The target is a DUF4258 domain-containing protein from Sorangium.

Target sequence: MGGMGPKKLPDTPEEVLAYAQEKLREPGGYTYANHAIHERMDERNATVRDVKRAIRTATTAIRQPNGTWRLAGGTDSEGEPLVPVVDIRQQTMIIVNVL

Starting minibinder sequence: MTKIEKLFNELKELHKKEKKALDKLEKEVKKGGHSKAEKKKLIKKLQKIVFSDKYLKDSSKKKKAAMLLDAAADAIMA

Folding the sequences together gives this model.
């Protein structure tokens, strides 16, 4: 599956979740917006490991008006709810917020 | 030696130094007997250090920063 080289971006909740989880497994597949890692993650006491677990355990994706996606239903490493917000790009995703 | 080959050798040496630093980090954290909460605080400090400066204005450097942070966080939790 990973060798298909998709040219169109995922646009359903299931496609977005699969894409996001695949990007976690790829070297260089994702990164963080500065605001997310310096401010939002700090405010939520979240580490990169917490955010990754929340993405791996998310059960749905909800499109935001600005085109980003809430990856909801997952938990941090302590089992507490955490909702990463991602900007899906052609070859990567950017974690832009955590709720 | 060409300029490009010299840069390849520099990248190779930096990679070796990074691997050694990660090994030392893992050993030092294990030696310290850190709790899960203390390890989390260490990872939070590392997040600020790795994403801390002007080097991270471009997408490629931010991806490399994320990769380093993942490796270091894994070493802390190992």
């Amino acid at each position: 599956m990973g060798g298909m080289g998709p040219k169109k971006l995922p646009d359903t909740p299931e496609e977005v979740l699969a894409y996001a989880q695949e990007k976690l497994r790829e070297p260089g597949g994702y990164t963080y917006a500065n605001h997310a890692i310096h401010e939002r993650m700090d405010e939520r006491n979240a580490t990169v490991r917490d955010v990754k677990r929340a993405i791996r355990t998310a059960t749905t994706a909800i499109r935001q008006p600005n085109g980003t996606w809430r990856l909801a239903g997952g938990t941090d490493s302590e089992g507490e709810p955490l909702v990463p917000v991602v900007d899906i790009r052609q070859q990567t995703m950017i974690i832009v917020n955590v709720l | 030696m060409t300029k490009i080959e010299k840069l390849f050798n520099e990248l190779k040496e930096l990679h070796k130094k990074e691997k050694k630093a990660l090994d030392k980090l893992e050993k030092e954290v294990k030696k310290g007997g850190h709790s899960k909460a203390e390890k989390k605080k260490l990872i939070k400090k590392l997040q600020k250090i790795v994403f801390s400066d002007k080097y991270l204005k471009d997408s490629s450097k931010k991806k490399k920063a994320a990769m380093l942070l993942d490796a270091a966080a894994d070493a802390i939790m190992a």

All structures and binding effects described here are computed, and however plausible, none has been measured.

The first variant changes binder lysine 36, in helix 3, to aspartate and serine 52, in a loop, to asparagine. Predicted binding is essentially unchanged. Lys36 only grazes target Glu78, and Ser52 only grazes target His38. Neither replacement keeps a lasting contact, while binder Asp53 gains a hydrogen bond to His38. Little seems to be at stake in these marginal contacts, and the starting design stays.

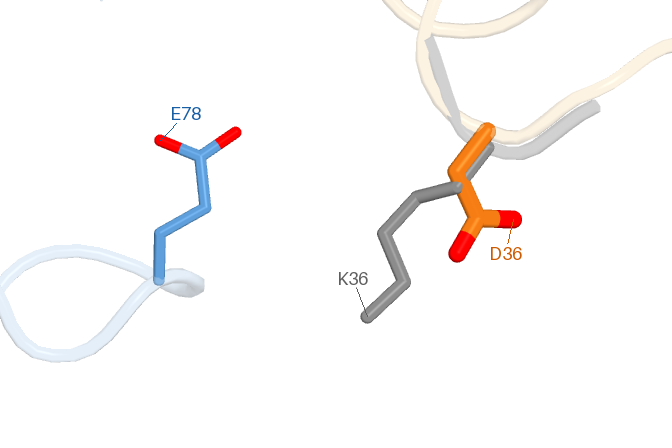
Lysine 36 to aspartate near target Glu78, with the old side chain in gray, the new one in orange and target residues in blue. Each close-up shows one of several predicted models, with close polar atoms joined by dashes; the text counts only contacts that most of the models share.

Changing lysine 48 to arginine, in helix 3, leaves predicted affinity about the same. Both side chains are long and positive, and both merely brush target His38 and Asp42. The substitution is not kept.

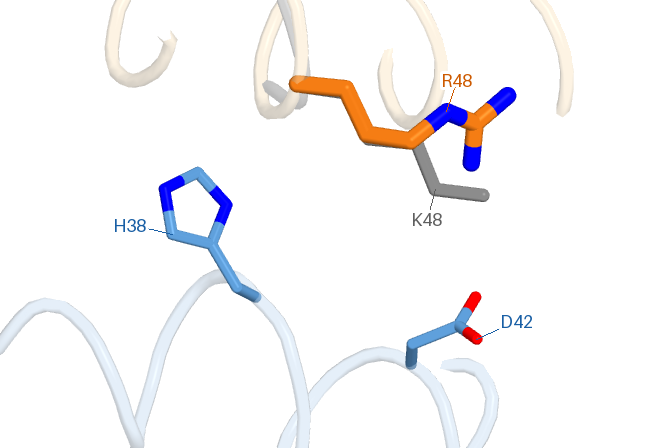
Lysine 48 to arginine, with target His38 and Asp42.

Glutamine 47 to histidine, in helix 3, comes with methionine 77 to aspartate, in helix 4. Predicted binding is sharply reduced. Gln47 lies against target Ile37, Thr47 and Val48 and hydrogen bonds to the Val48 backbone, while Met77 rests on target Arg49. The variant cannot be placed reliably on the target, so its contacts are unknown. A rigid ring may lack glutamine's reach, and aspartate lacks methionine's nonpolar surface, but the two effects cannot be separated. Both are discarded.

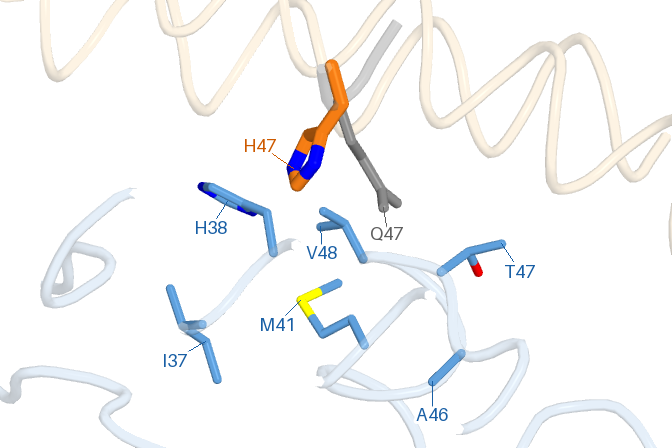
Glutamine 47 to histidine, with target Ile37, His38, Met41, Ala46, Thr47 and Val48.

Lysine 40 to tyrosine, in helix 3, is computed to be strongly unfavorable. The lysine forms a salt bridge with target Asp50, hydrogen bonds to the backbone of target Asn45, and touches Asn45 and Thr47. Tyrosine still meets Thr47 and hydrogen bonds to Asp50, but the charge pairing and the Asn45 contacts are gone. This suggests that the site wants a flexible positive side chain, and Lys40 stays.

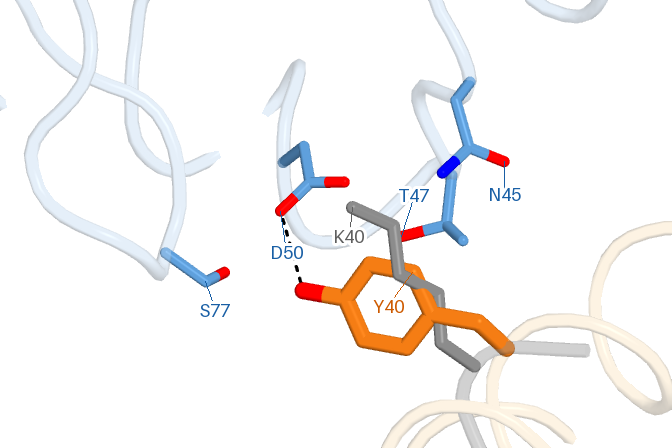
Lysine 40 to tyrosine, with target Asn45, Thr47, Asp50 and Ser77.

With lysine 62 changed to arginine, in helix 4, predicted affinity increases. The lysine lies against target Thr31 and makes a backbone hydrogen bond with it. Arginine keeps both interactions and adds hydrogen bonds to target Asn34 and the backbone of target Tyr32. Its guanidinium group can donate in several directions, which may suit this exposed stretch of strand. This variant becomes the best design so far.

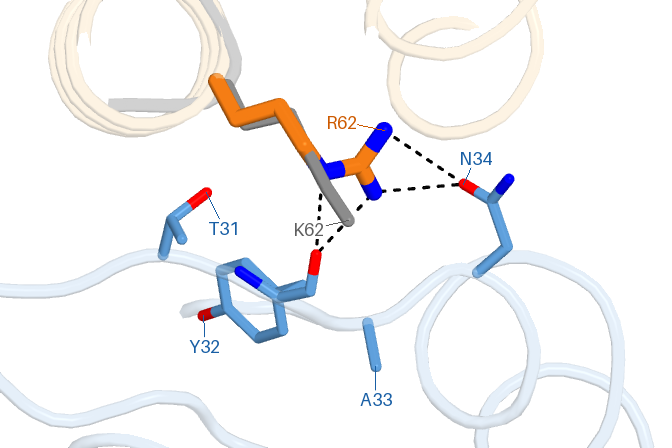
Lysine 62 to arginine, with target Thr31, Tyr32, Ala33 and Asn34.

Asparagine 9 to serine, in helix 1, is paired with lysine 36 to arginine, and predicted binding is improved. Position 9 has no lasting target contact either way. In the best design so far, Lys36 already forms a salt bridge with target Glu78, and arginine preserves it. Elsewhere, binder Lys44 loses its close fit against target Asn45, as does binder Met67 against target Gly28. The contacts do not explain the gain, and both substitutions are carried forward.

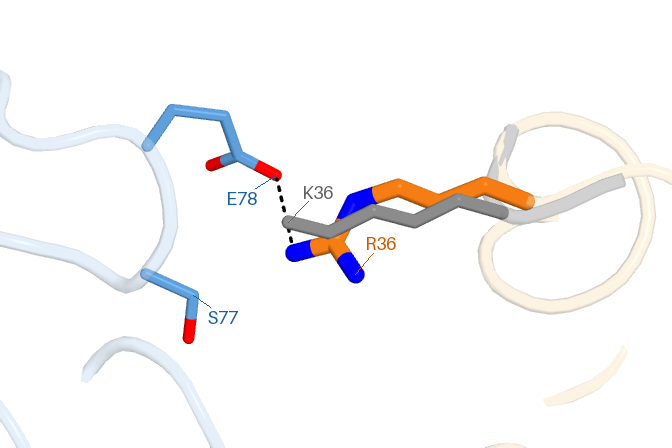
Lysine 36 to arginine, with target Ser77 and Glu78.

Isoleucine 43 to glutamine, in helix 3, together with alanine 73 to aspartate, in helix 4, is predicted to destabilize the complex greatly. Gln43 touches target Thr47 as the isoleucine does. Ala73 sits against target Arg49, whereas Asp73 forms a salt bridge with it and also presses against target Val48. The cost of bringing a charge next to valine, or of giving up isoleucine's nonpolar surface, may outweigh the new salt bridge. Neither substitution is kept.

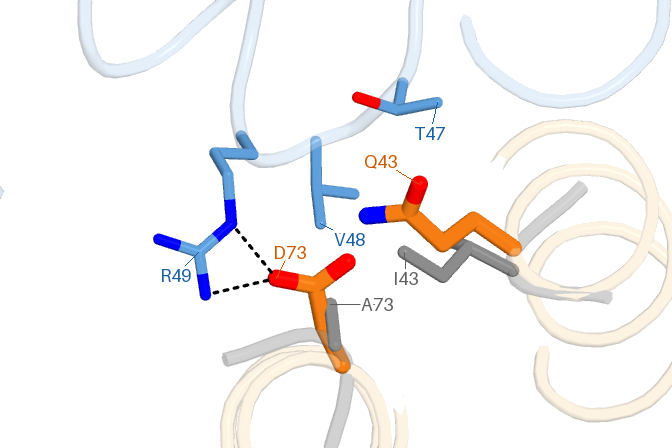
Alanine 73 to aspartate and isoleucine 43 to glutamine, with target Thr47, Val48 and Arg49.

The next variant combines glutamine 47 to lysine with aspartate 70 to threonine, in helix 4. Predicted affinity decreases steeply, and no dependable bound arrangement emerges. Asp70 hydrogen bonds to target Tyr30 and forms a salt bridge with target Lys52, a pairing that neutral threonine cannot make. Lys47 would bring a charge into glutamine's place beside target Ile37 and Val48. Either could be responsible, and both are rejected.

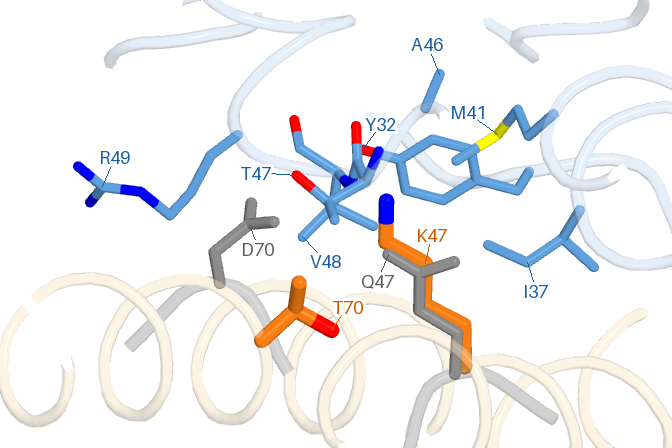
Glutamine 47 to lysine and aspartate 70 to threonine, laid onto the earlier design's pose, with target Tyr32, Ile37, Thr47, Val48 and Arg49.

For leucine 69 to lysine, in helix 4, predicted binding is greatly reduced. Leu69 makes a hydrophobic contact with target Val48, and with lysine the complex has no reliable model. Burying a charge against valine is a likely cause, since the amine would lose its water without gaining a partner. Leu69 is retained.

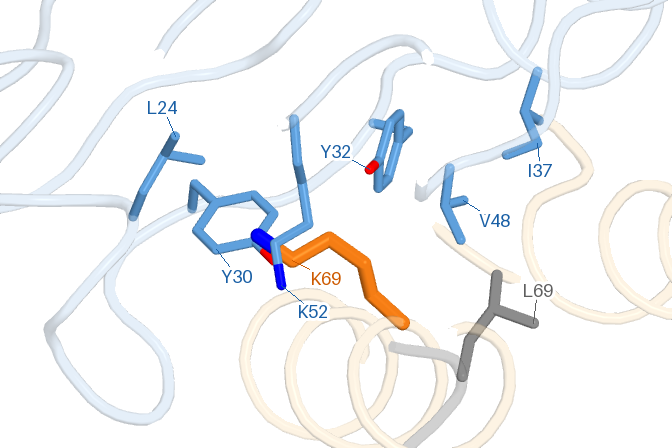
Leucine 69 to lysine, laid onto the earlier design's pose, with target Leu24, Tyr30, Tyr32, Ile37, Val48 and Lys52.

Arginine 62 to lysine and alanine 66 to leucine, both in helix 4, are together computed to be highly unfavorable. Leu66 meets the same target residues as alanine: Tyr30, Thr31 and Tyr32. Lys62, however, loses all the hydrogen bonds of the arginine and only skims target Asn34. Lysine held on to Thr31 in the starting design, so the bulkier leucine may be pushing the helix off the strand. The pair is dropped.

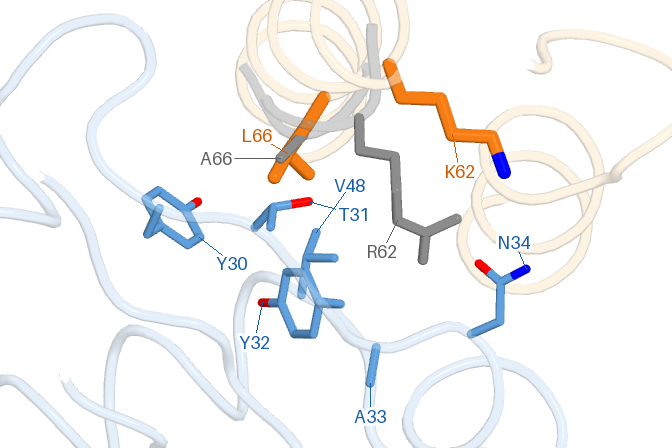
Alanine 66 to leucine and arginine 62 to lysine, with target Tyr30, Thr31, Tyr32 and Asn34.

When arginine 62 goes to alanine and leucine 69 to phenylalanine, predicted affinity decreases drastically. The variant's position on the target is too uncertain to read contacts from. Alanine cannot supply the arginine's side-chain hydrogen bonds, and phenylalanine may crowd target Val48, though the share of each is unknown. The best design so far stands.

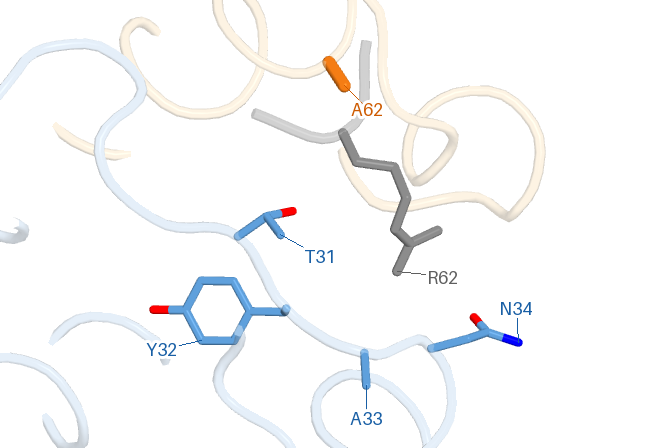
Arginine 62 to alanine, with target Thr31, Tyr32, Ala33 and Asn34.

Aspartate 74 to lysine, in helix 4, is predicted to destabilize the complex severely. Asp74 forms a salt bridge with target Arg49, which the lysine hardly reaches. The charge reversal probably turns attraction into repulsion, and a regained contact between binder Met67 and target Gly28 does not compensate. Asp74 stays.

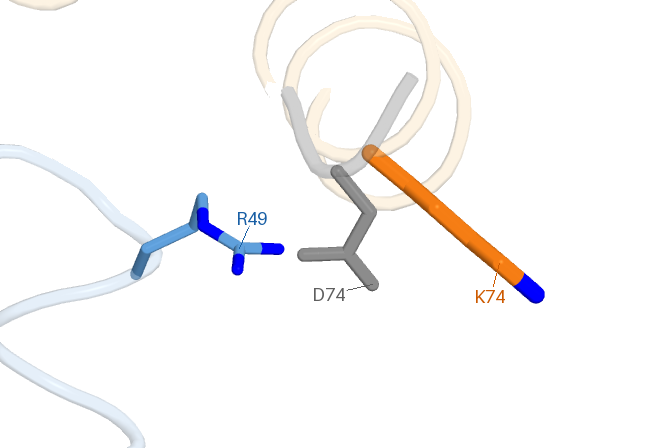
Aspartate 74 to lysine, with target Arg49.

With isoleucine 4 to valine, in helix 1, and arginine 62 to lysine, predicted binding is reduced. Position 4 does not engage the target, and this time Lys62 reproduces all of the arginine's contacts with target Thr31, Tyr32 and Asn34. The direction agrees with the earlier preference for arginine, but the contacts do not account for it, and Val4 may contribute. Neither is adopted.

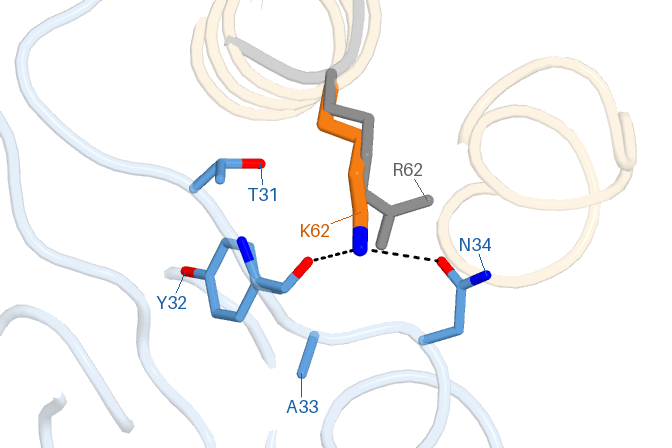
Arginine 62 to lysine, with target Thr31, Tyr32, Ala33 and Asn34.

Lysine 16 to proline, in a loop, and lysine 44 to methionine, in helix 3, are together computed to be favorable. Position 16 makes no lasting target contact. Lys44 has a salt bridge with target Asp42 and a hydrogen bond to target Asn45. Methionine gives these up and lies across target Asp42, Asn45, Ala46 and Thr47. Binder Gln47 also gains a hydrogen bond to the Ala46 backbone, and binder Lys48 settles against target His38 with a backbone hydrogen bond. A closer fit of helix 3 may explain the gain, although the proline could play a part. This is now the best design so far.

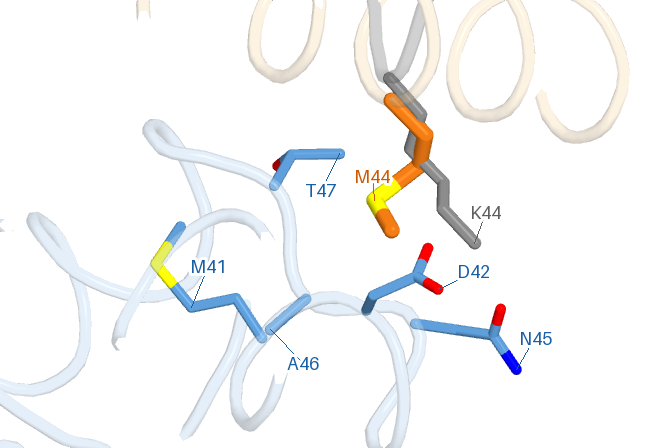
Lysine 44 to methionine, with target Met41, Asp42, Asn45, Ala46 and Thr47.

Arginine 36 to lysine, with alanine 75 to glutamate in helix 4, leaves predicted binding practically unchanged. The salt bridge to target Glu78 disappears, binder Met44 leaves target Asp42, and position 75 remains out of contact. The Glu78 pairing therefore appears dispensable. The variant is not carried forward.

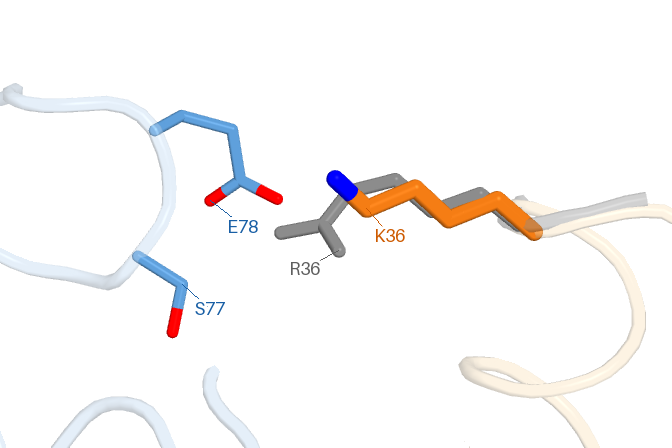
Arginine 36 to lysine, with target Ser77 and Glu78.

Predicted affinity decreases heavily for isoleucine 43 to glutamine combined with leucine 69 to phenylalanine. Gln43 keeps target Thr47 and reaches target Arg49, and Phe69 still touches target Val48. A few contacts appear elsewhere, but backbone hydrogen bonds are lost between binder Lys48 and target His38, and between binder Phe51 and target Asn34 and His38. The larger ring may shift the binder, though Gln43 has also appeared in another unfavorable pair. Both are discarded.

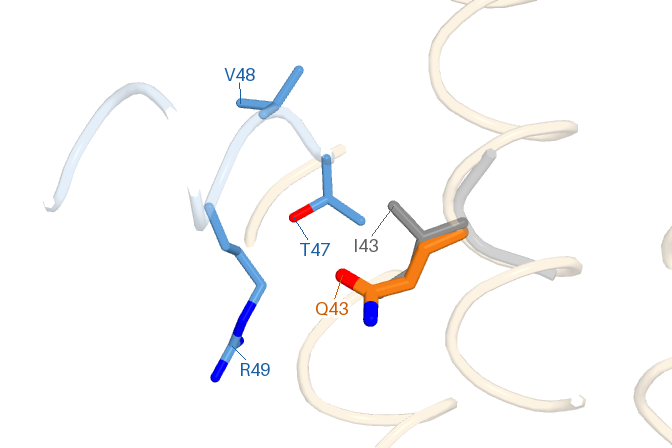
Isoleucine 43 to glutamine, with target Thr47, Val48 and Arg49.

Methionine 67 to lysine, in helix 4, has no appreciable effect on predicted binding. Methionine touches target Pro27 and Gly28, and lysine keeps only Pro27. Its hydrocarbon stem can probably stand in for methionine while the charge stays in water. Met67 remains.

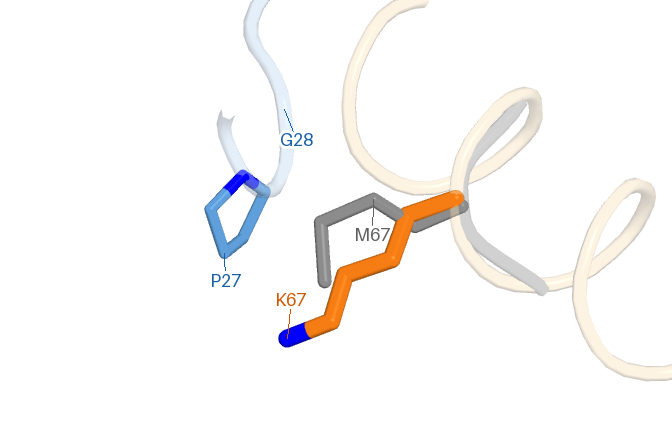
Methionine 67 to lysine, with target Pro27 and Gly28.

For glycine 33 to lysine, in a loop, with arginine 62 to lysine, predicted affinity holds about level. Position 33 does not engage the target, and Lys62 again keeps the contacts with target Thr31, Tyr32 and Asn34. Arginine's advantage may depend on the rest of the design, or Lys33 may offset its loss. The best design so far is unchanged.

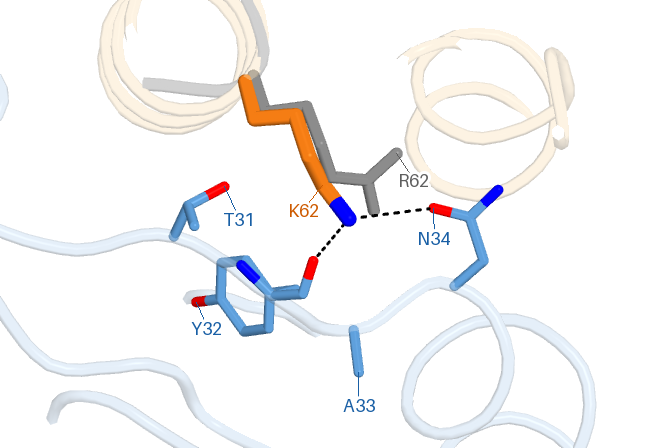
Arginine 62 to lysine, with target Thr31, Tyr32, Ala33 and Asn34.

Lysine 48 to glutamate, with phenylalanine 51 to arginine in the loop after helix 3, is computed to be very unfavorable. Lys48 by now touches target His38 and forms a salt bridge with target Asp42, while Glu48 holds neither, plausibly because like charges repel. Phe51 covers target Tyr32 and Ile37, but Arg51 leaves this hydrophobic patch and contacts only His38. Binder Gln47 also loses Ile37, and binder Arg62 loses hydrogen bonds to target Thr31 and Asn34. Either substitution could start this loosening, and neither is kept.

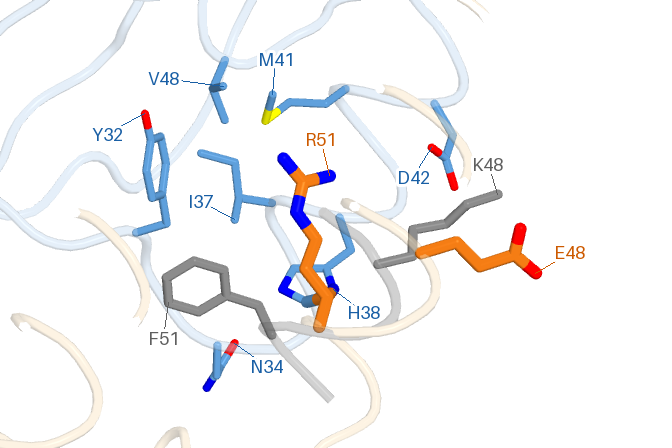
Phenylalanine 51 to arginine and lysine 48 to glutamate, with target Tyr32, Asn34, Ile37, His38 and Asp42.

The best design overall carries Ser9, Pro16, Arg36, Met44 and Arg62. Its interface is modelled with confidence, and its predicted binding is greatly improved over the start.

Final sequence: MTKIEKLFSELKELHPKEKKALDKLEKEVKKGGHSRAEKKKLIMKLQKIVFSDKYLKDSSKRKKAAMLLDAAADAIMA

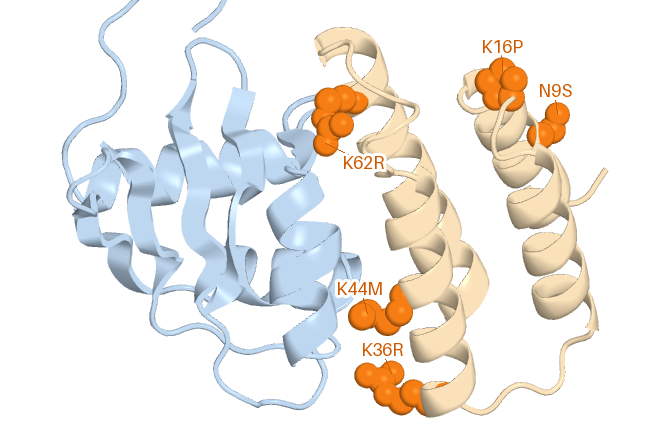
The whole final complex, with the target in pale blue, the binder in pale orange and side chains that differ from the start as orange spheres.

The predictions favor a binder that covers target Tyr32, Ile37, Thr47 and Val48 with closely fitting, uncharged side chains from helices 3 and 4 and the loop between them. Leu69 has the most direct support. Ile43, Met44, Gln47, Phe51 and a small Ala66 and Ala73 are also favored, although each was changed only alongside another residue.

Around this patch, the predictions favor complementary charges: binder Lys40 for target Asp50, binder Asp74 for target Arg49 and, less certainly, binder Asp70 for target Lys52 and binder Lys48 for target Asp42. Position 62 suits a long hydrogen-bond donor beside target Thr31, Tyr32 and Asn34, with arginine preferred and lysine sometimes sufficient. Positions 36 and 67 appear tolerant. The changes to avoid, by these predictions, are charges placed against target Val48, lost or reversed charge pairs at binder positions 40 and 74, and probably extra bulk at positions 66 and 69.